Student: The target is lysozyme from Hymenobacteraceae: MAAALFTFCLTLLSAGSDPSAYLHGIDVSRYQKEVDWKHVKESNINFAFIKATEGDFLKDPFFDRNWEHSRQQGIKRGAYHYYLPWVNVDQQIELFKNTVTLQPGDLAPVLDVETFAQDVSDAQMRNDVRLWLTSIEKHYGVKPIIYTYQKFYDLKLRGHFPGYHFWIARYQNEEPSTHPKDKMAFWQYSEKGIVKGIESPVDVNWFYGDLEDLSTFCVPAPAEQPAPATVIAQTK

The starting nanobody is: QLQLVESGGGLVQAGGSLRLSCTASGSYRSMGWFRQGPGKEREFVAYIYSDDDDPYYADSVKGRFTISRDNAKNTLYLQMNSLKSEDTAVYYCAAITDSDRIEFVWGKGTRVTVSS

The two are predicted to dock like this:
Amino acid sequence: MAAALFTFCLTLLSAGSDPSAYLHGIDVSRYQKEVDWKHVKESNINFAFIKATEGDFLKDPFFDRNWEHSRQQGIKRGAYHYYLPWVNVDQQIELFKNTVTLQPGDLAPVLDVETFAQDVSDAQMRNDVRLWLTSIEKHYGVKPIIYTYQKFYDLKLRGHFPGYHFWIARYQNEEPSTHPKDKMAFWQYSEKGIVKGIESPVDVNWFYGDLEDLSTFCVPAPAEQPAPATVIAQTK
Amino acid sequence: QLQLVESGGGLVQAGGSLRLSCTASGSYRSMGWFRQGPGKEREFVAYIYSDDDDPYYADSVKGRFTISRDNAKNTLYLQMNSLKSEDTAVYYCAAITDSDRIEFVWGKGTRVTVSS
Repeated sequence: MAAALFTFCLTLLSAGSDPSAYLHGIDVSRYQKEVDWKHVKESNINFAFIKATEGDFLKDPFFDRNWEHSRQQGIKRGAYHYYLPWVNVDQQIELFKNTVTLQPGDLAPVLDVETFAQDVSDAQMRNDVRLWLTSIEKHYGVKPIIYTYQKFYDLKLRGHFPGYHFWIARYQNEEPSTHPKDKMAFWQYSEKGIVKGIESPVDVNWFYGDLEDLSTFCVPAPAEQPAPATVIAQTK
Repeated sequence: QLQLVESGGGLVQAGGSLRLSCTASGSYRSMGWFRQGPGKEREFVAYIYSDDDDPYYADSVKGRFTISRDNAKNTLYLQMNSLKSEDTAVYYCAAITDSDRIEFVWGKGTRVTVSS
């Protein structure tokens, strides 16, 4: 009785939506090699974040394959950039923009901010991260998501990015601890996931919501064309 | 703190070869080489992940430079062949650590001068 009530109370503290409706997703890079996206879909994987770029010099060699094949299987796809704080932020923005084309329904870009650099102050790093986020939002028309892990979040990001949603890694029973003003939408809860279609360990994630909630993180459809009036009232 | 110790720089004639080494004091996720020529910004040369044998190269060095590693010695190598005067630079080893604290660290650099 007491243990079940304690567990039930903890699950009720998340996001305020029905936990049984929470979506399960992966994030992948070249580390996973060739992914069989059909089998991934069959494993009840609803979304995937796919590494696109790193710094100003690296396009993930599996990005194009992962990007197209996930779409073909109806998995919600998003692209992420691995941020290097020493590297010029404008060059990192340009590499991402030149690599990633988003369609309506694709997930917002993610900035992966997890790397300390001894020769970059916290203030400079935060200013550069804000520039990446605002420039990418201007370009794609959707507010990006910030990925990090609990320790980096606590030391560098906590309370400094109001209005942005976070994706936080914490590989413990407890979900990530966040500042009251910060919004957490995704939890990377393990880096040792076993998913059919992927031969290596894979990062696995909860999204705190259902498909309708997830759609609020997606590139919106373009302005409606003139059409039968009843069809286009879906913007709500 | 992860430390990177570079060696192998020097003076070499155009068309010649030189091999740089970088020894890491601990675990890393990825390592690579960057360079800074006179009056230029630091630029990417070559990069490799610790869990993979497939390196990445800048277009300007593809076919001439080869990155490799010796995991037993925790050492990264850059074999530079067919050197050109444009390759004159300070070459920096860099790494991303594999620890609780993920950190981008630099070596102190080693100078390569290619004379014509």

All structures and binding effects here are computed estimates that await experimental testing.

Numbering each chain sequentially, what happens with binder mutations D to N at position 52, Y to E at 56 and R to F at 101?

Tutor: Predicted affinity falls sharply. In the starting binder, D52 forms salt bridges with target R30 and K33, Y56 rests on target L58 and P61, and R101 lies against target F116. The mutant cannot be placed reliably, so lost charge pairing and packing are only plausible causes.

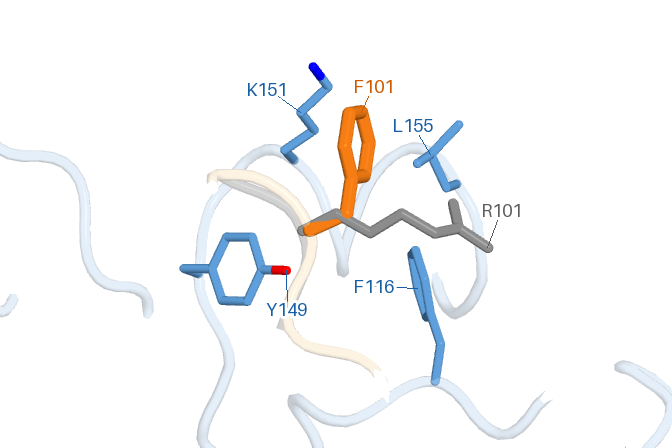
R to F at position 101, old side chain gray and new orange, with target F116, Y149 and K151 in blue. These views use one predicted model apiece and draw its polar contacts as dashes; the discussion ignores those that don't recur across predictions.

Student: What about Y to D at position 49, E to R at 103 and F to L at 104?

Tutor: The calculation strongly disfavors it and finds no dependable pose. Binder Y49, in CDR2, normally touches target R30 and L58 and hydrogen-bonds to K51 and E54. Aspartate is shorter and might repel E54, but the CDR3 mutations, beside target F116 and L84, could also contribute.

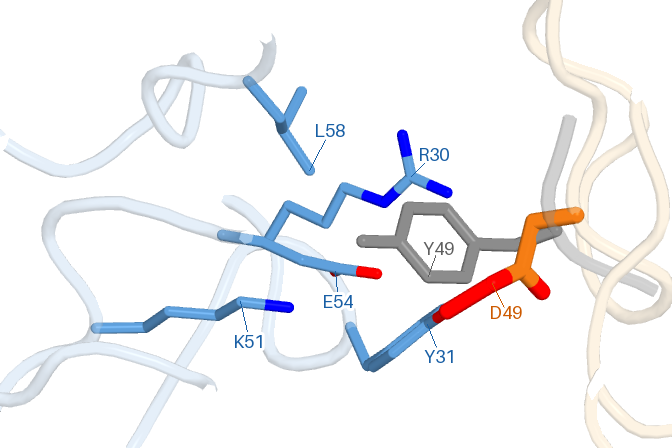
Y to D at position 49, with target R30, K51, E54 and L58.

Student: And Y to V at position 49 with D to I at 51?

Tutor: Computed binding goes down. Valine still touches target R30 but loses L58 and the hydrogen bonds, which its side chain cannot make. Binder I51 meets target Y31, as the aspartate does.

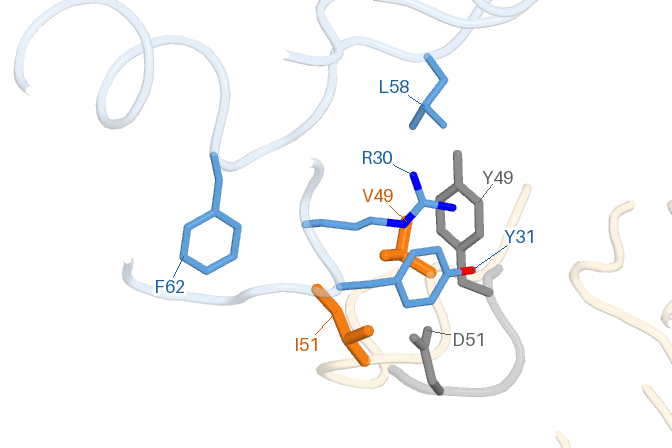
Y to V at position 49 and D to I at 51, with the old binder overlaid on the new pose, near target R30, Y31 and L58.

Student: Suppose Y to V at position 49 comes with R to S at 101?

Tutor: The predicted effect is strongly negative. Binder S101 gains a hydrogen bond to target K151, but V49 again keeps only target R30, and contacts with target Y31 and P61 disappear elsewhere. The missing tyrosine is a recurring suspect, although no mutant isolates it.

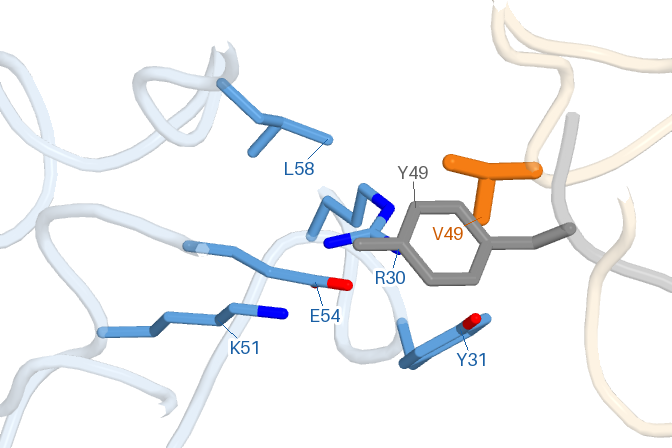
Y to V at position 49, with target R30, K51, E54 and L58.

Student: How about Y to H at position 49, I to T at 96 and R to N at 101?

Tutor: Predicted affinity falls steeply, and the pose is uncertain. Histidine keeps a ring but lacks tyrosine's reach, while threonine offers less nonpolar surface where binder I96 meets target Y82. Either could matter, as could shortening residue 101.

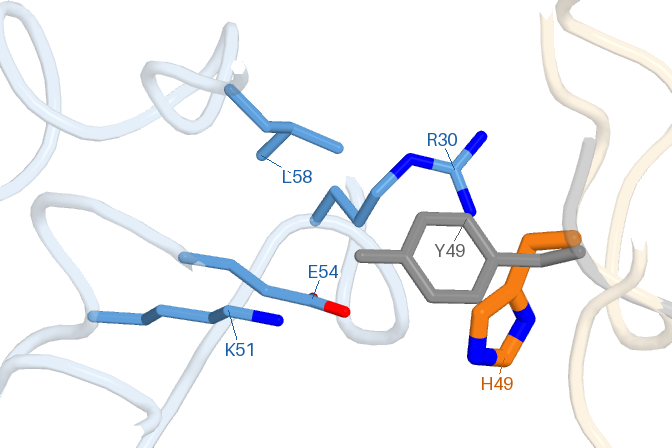
Y to H at position 49, overlaid on the earlier pose, with target R30, K51, E54 and L58.

Student: What of R to K at position 29, Y to N at 47 and I to L at 102?

Tutor: Computed binding goes down a long way. In CDR1, lysine keeps the charge but loses arginine's salt bridge to target E114. Binder N47 only grazes target F57, which the tyrosine ring covers. L102 retains the backbone hydrogen bond to target F116 but loses T115 and Y149. Even conservative swaps may spoil a fit.

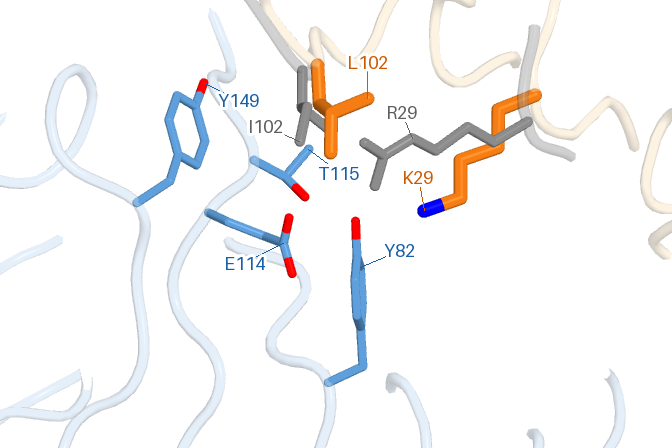
I to L at position 102 and R to K at 29, with target Y82, E114, T115 and Y149.

Student: And Y to R at position 56 with R to W at 101?

Tutor: This pair is heavily disfavored by the calculation. Binder R56 still meets target L58 and P61, while tryptophan spreads from target F116 onto Y149, K151, F152, L155 and K156. The contacts grow, so they do not explain the result.

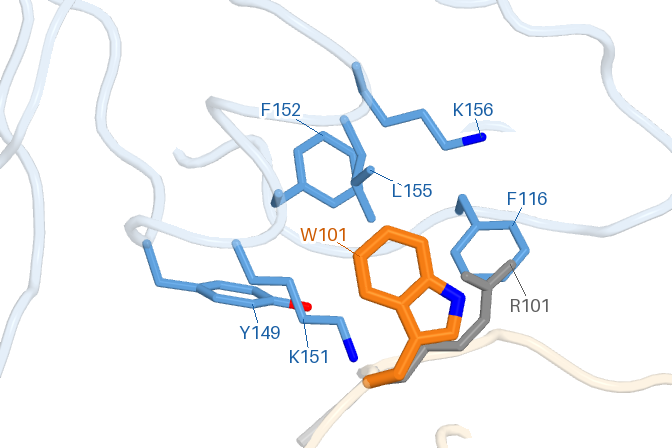
R to W at position 101, with target F116, Y149, K151, F152, L155 and K156.

Student: What follows from R to L at position 29, Y to M at 47 and Y to R at 56?

Tutor: A large fall in predicted affinity. No trustworthy pose emerges, but leucine cannot form a salt bridge with target E114, and removing both tyrosines may weaken packing along the target loop carrying F57, L58 and P61.

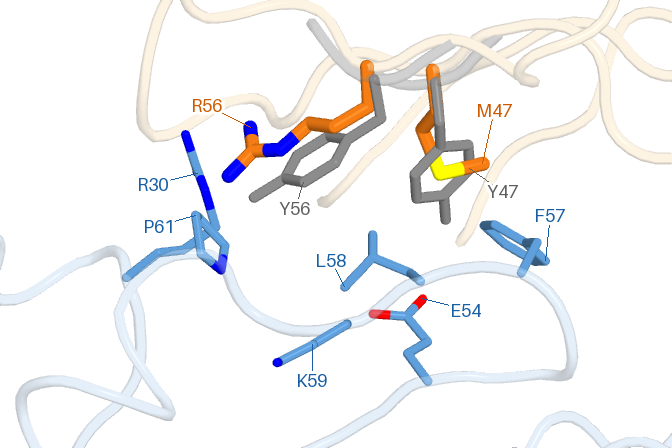
Y to R at position 56 and Y to M at 47, overlaid on the earlier pose, with target F57, L58 and P61.

Student: How about D to P at position 100, I to P at 102 and F to V at 104?

Tutor: Predicted affinity rises sharply, and this mutant replaces the start as the working design. Binder positions 102 and 104 keep their backbone hydrogen bonds to target F116. The smaller V104 trades target L84 for W86 and A117, P102 lies against target T115 and Y149, and P100 only brushes Y149. Elsewhere, binder R29 gains a hydrogen bond to target Y82 and binder R42 a salt bridge to target D119, though D52 loses its bridge to target R30. The prolines may stiffen CDR3 in a suitable shape, but no single mutation can take the credit.

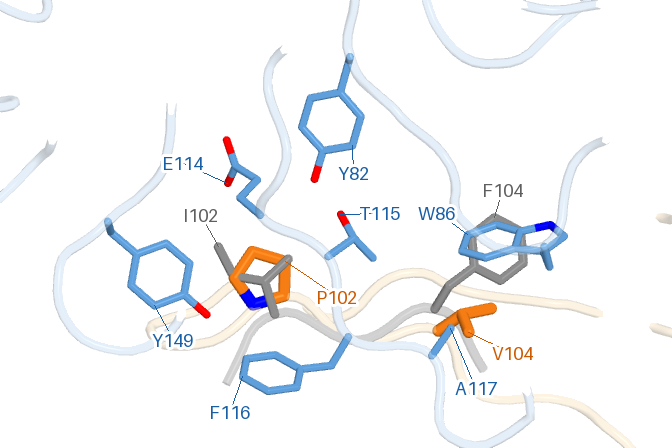
I to P at position 102 and F to V at 104, with target W86, T115, F116, A117 and Y149.

Student: From there, what about M to I at position 31, P to I at 102 and V to Y at 104?

Tutor: The predicted effect is large and negative. Binder position 31 has no lasting target contact either way, and I102 regains target E114. Y104 keeps target W86 but loses A117, and binder I96 slips off W86. Perhaps a ring is too bulky here, or the proline's rigidity is missed.

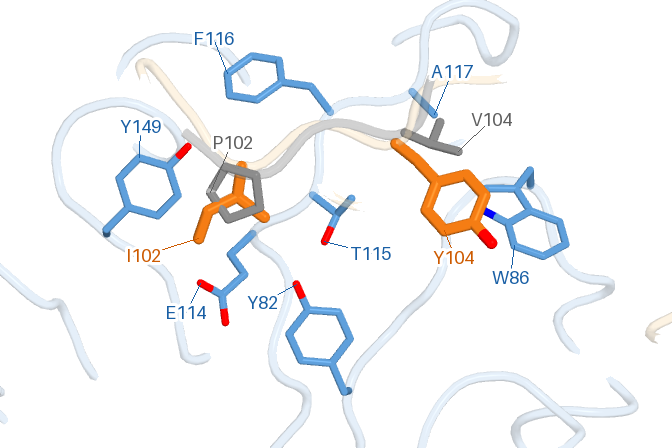
P to I at position 102 and V to Y at 104, with target W86, E114, F116 and A117.

Student: And I to E at position 96, P to Y at 102 and V to I at 104?

Tutor: Computed binding goes far down, leaving no credible pose. Glutamate brings a charge where isoleucine meets target W86, and the other mutations enlarge the residues whose backbones bond to target F116. Charge burial and crowding are both possible.

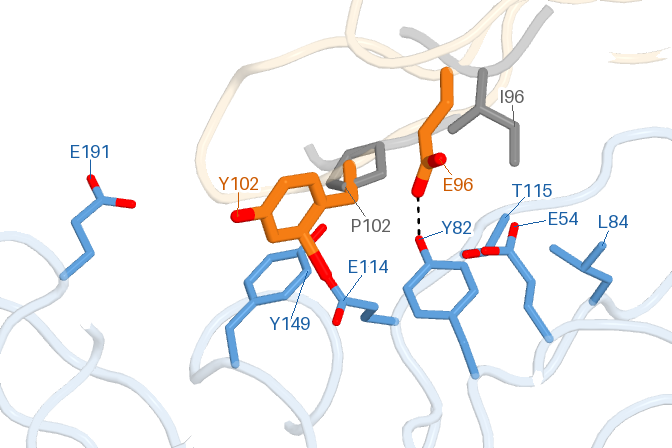
P to Y at position 102 and I to E at 96, with target Y82, E114, T115 and Y149.

Student: What about R to K at position 29 with Y to K at 56?

Tutor: Predicted affinity falls. In the working design, binder R29 forms a salt bridge with target E54 and hydrogen-bonds to Y82, despite the like charge of target K51 nearby. Lysine hardly reaches Y82 and loses the bridge, suggesting that arginine's broad tip matters. Binder K56 still touches target L58, but Y49 loses its bond to target K51.

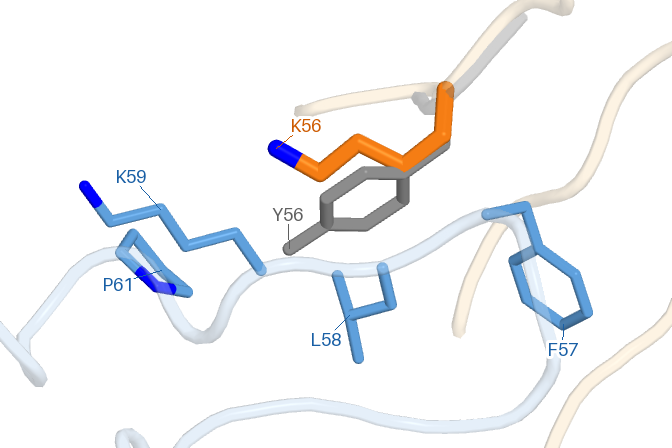
Y to K at position 56, with target F57, L58, K59 and P61.

Student: Then R to L at position 29, Y to R at 47 and D to P at 52?

Tutor: The calculation strongly disfavors them, and placement is unreliable. Leucine cannot reproduce arginine's polar contacts, and the binder gives up Y47, which bonds to target E54 and covers F57 and L58. Binder D52 only skims target R30, though proline might distort CDR2.

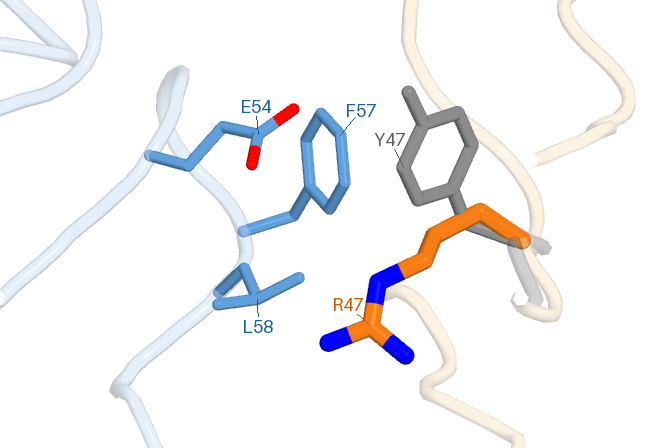
Y to R at position 47, overlaid on the earlier pose, with target E54, F57 and L58.

Student: What about D to I at position 51 with R to S at 101?

Tutor: Computed binding goes up, making this the working design. Binder I51 exchanges a salt bridge with target R30 for packing against R30 and Y31, while binder D52 takes over the bridge. S101 touches target F116 and Y149 and hydrogen-bonds to K151, probably relieving repulsion between arginine and that lysine. Each mutation appears earlier in a disfavored mutant with Y to V at position 49, which casts suspicion on that valine, although CDR3 also differs now.

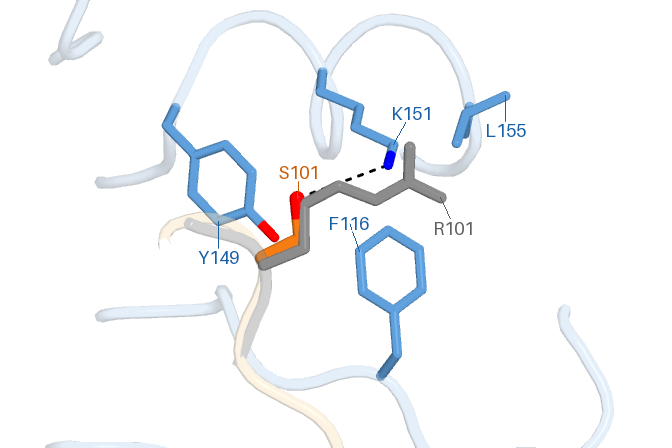
R to S at position 101, with target F116, Y149 and K151.

Student: And P to M at position 100, S to D at 101 and V to F at 104?

Tutor: Predicted affinity falls greatly. Binder D101 gains a salt bridge to target K151, and M100 stays marginal, but F104 loses target A117 and Y49 loses its bond to target K51. Once more, a ring at 104 arrives as a proline leaves, so bulk and flexibility cannot be separated.

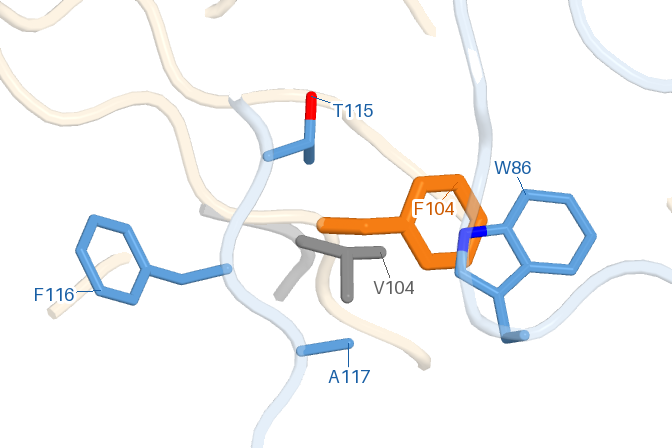
V to F at position 104, with target W86, F116 and A117.

Student: How about Y to L at position 49, E to A at 103 and V to I at 104?

Tutor: The predicted effect is strongly negative. Binder L49 keeps target R30 and Y31 but loses L58 and the hydrogen bonds to K51 and E54. A103 gives up a hydrogen bond to target Q118. Since I104 keeps valine's contacts, the missing polar groups seem the likelier cause.

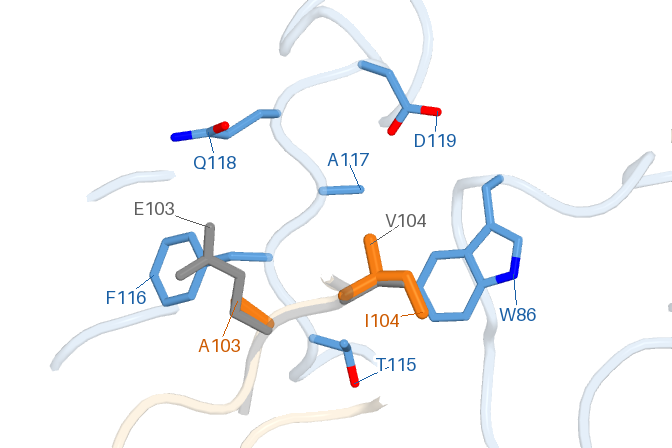
V to I at position 104 and E to A at 103, with target W86, F116, A117 and Q118.

Student: What of R to T at position 29, I to L at 51 and P to T at 102?

Tutor: Computed binding goes down steeply. Binder T29 loses arginine's hold on target E54 and Y82, and L51 keeps target Y31 but not R30. T102 adds a hydrogen bond from its backbone to target Y149, apparently too little to compensate.

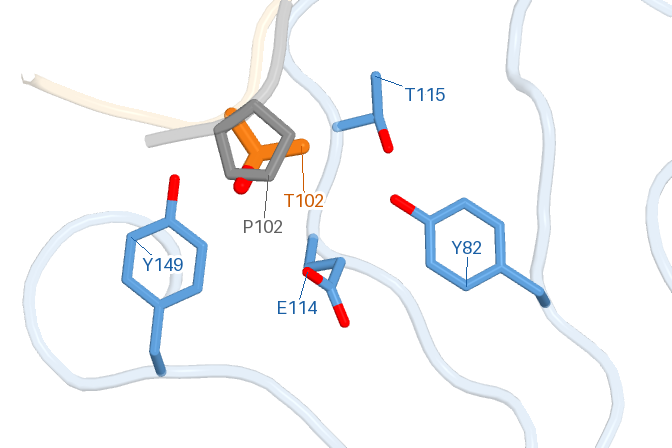
P to T at position 102, with target E114, T115 and Y149.

Student: Which design comes out best?

Tutor: The working design carrying D to I at position 51, D to P at 100, R to S at 101, I to P at 102 and F to V at 104. Its predicted affinity is far above the start's, and its interface is modelled with confidence.

Its sequence is: QLQLVESGGGLVQAGGSLRLSCTASGSYRSMGWFRQGPGKEREFVAYIYSIDDDPYYADSVKGRFTISRDNAKNTLYLQMNSLKSEDTAVYYCAAITDSPSPEVVWGKGTRVTVSS

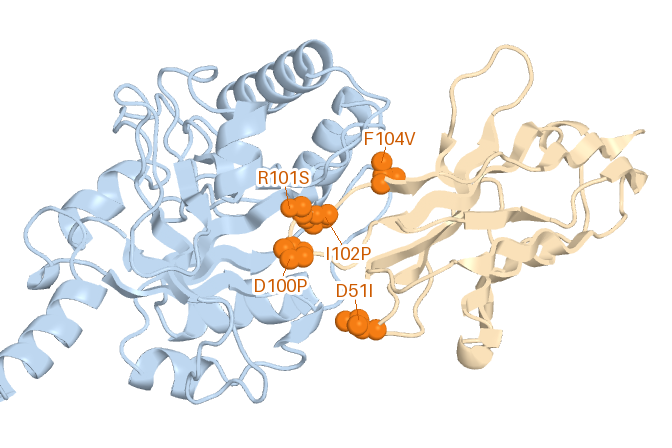
The final complex, target pale blue and binder pale orange, with side chains that differ from the start as orange spheres.

Student: So what does this target want from a binder?

Tutor: The predictions favor arginine at binder position 29 and tyrosine at 49, both reaching target E54, with aromatic residues at 34, 44 and 47 around target F57. Binder I51 and D52 supply packing and charge pairing at target R30, while Y56 covers target L58.

In CDR3, they favor prolines at 100 and 102, a small polar serine at 101 facing target K151, glutamate at 103 for target Q118, and a compact valine at 104. The backbones of 102 and 104 bond to target F116, while binder I96, V104 and W106 give target W86 nonpolar partners.

They argue against replacing binder R29, Y47 or Y49, or putting large rings at 101 or 104. Because the mutations come in groups, these preferences are inferences, and extra contacts alone do not guarantee better computed binding.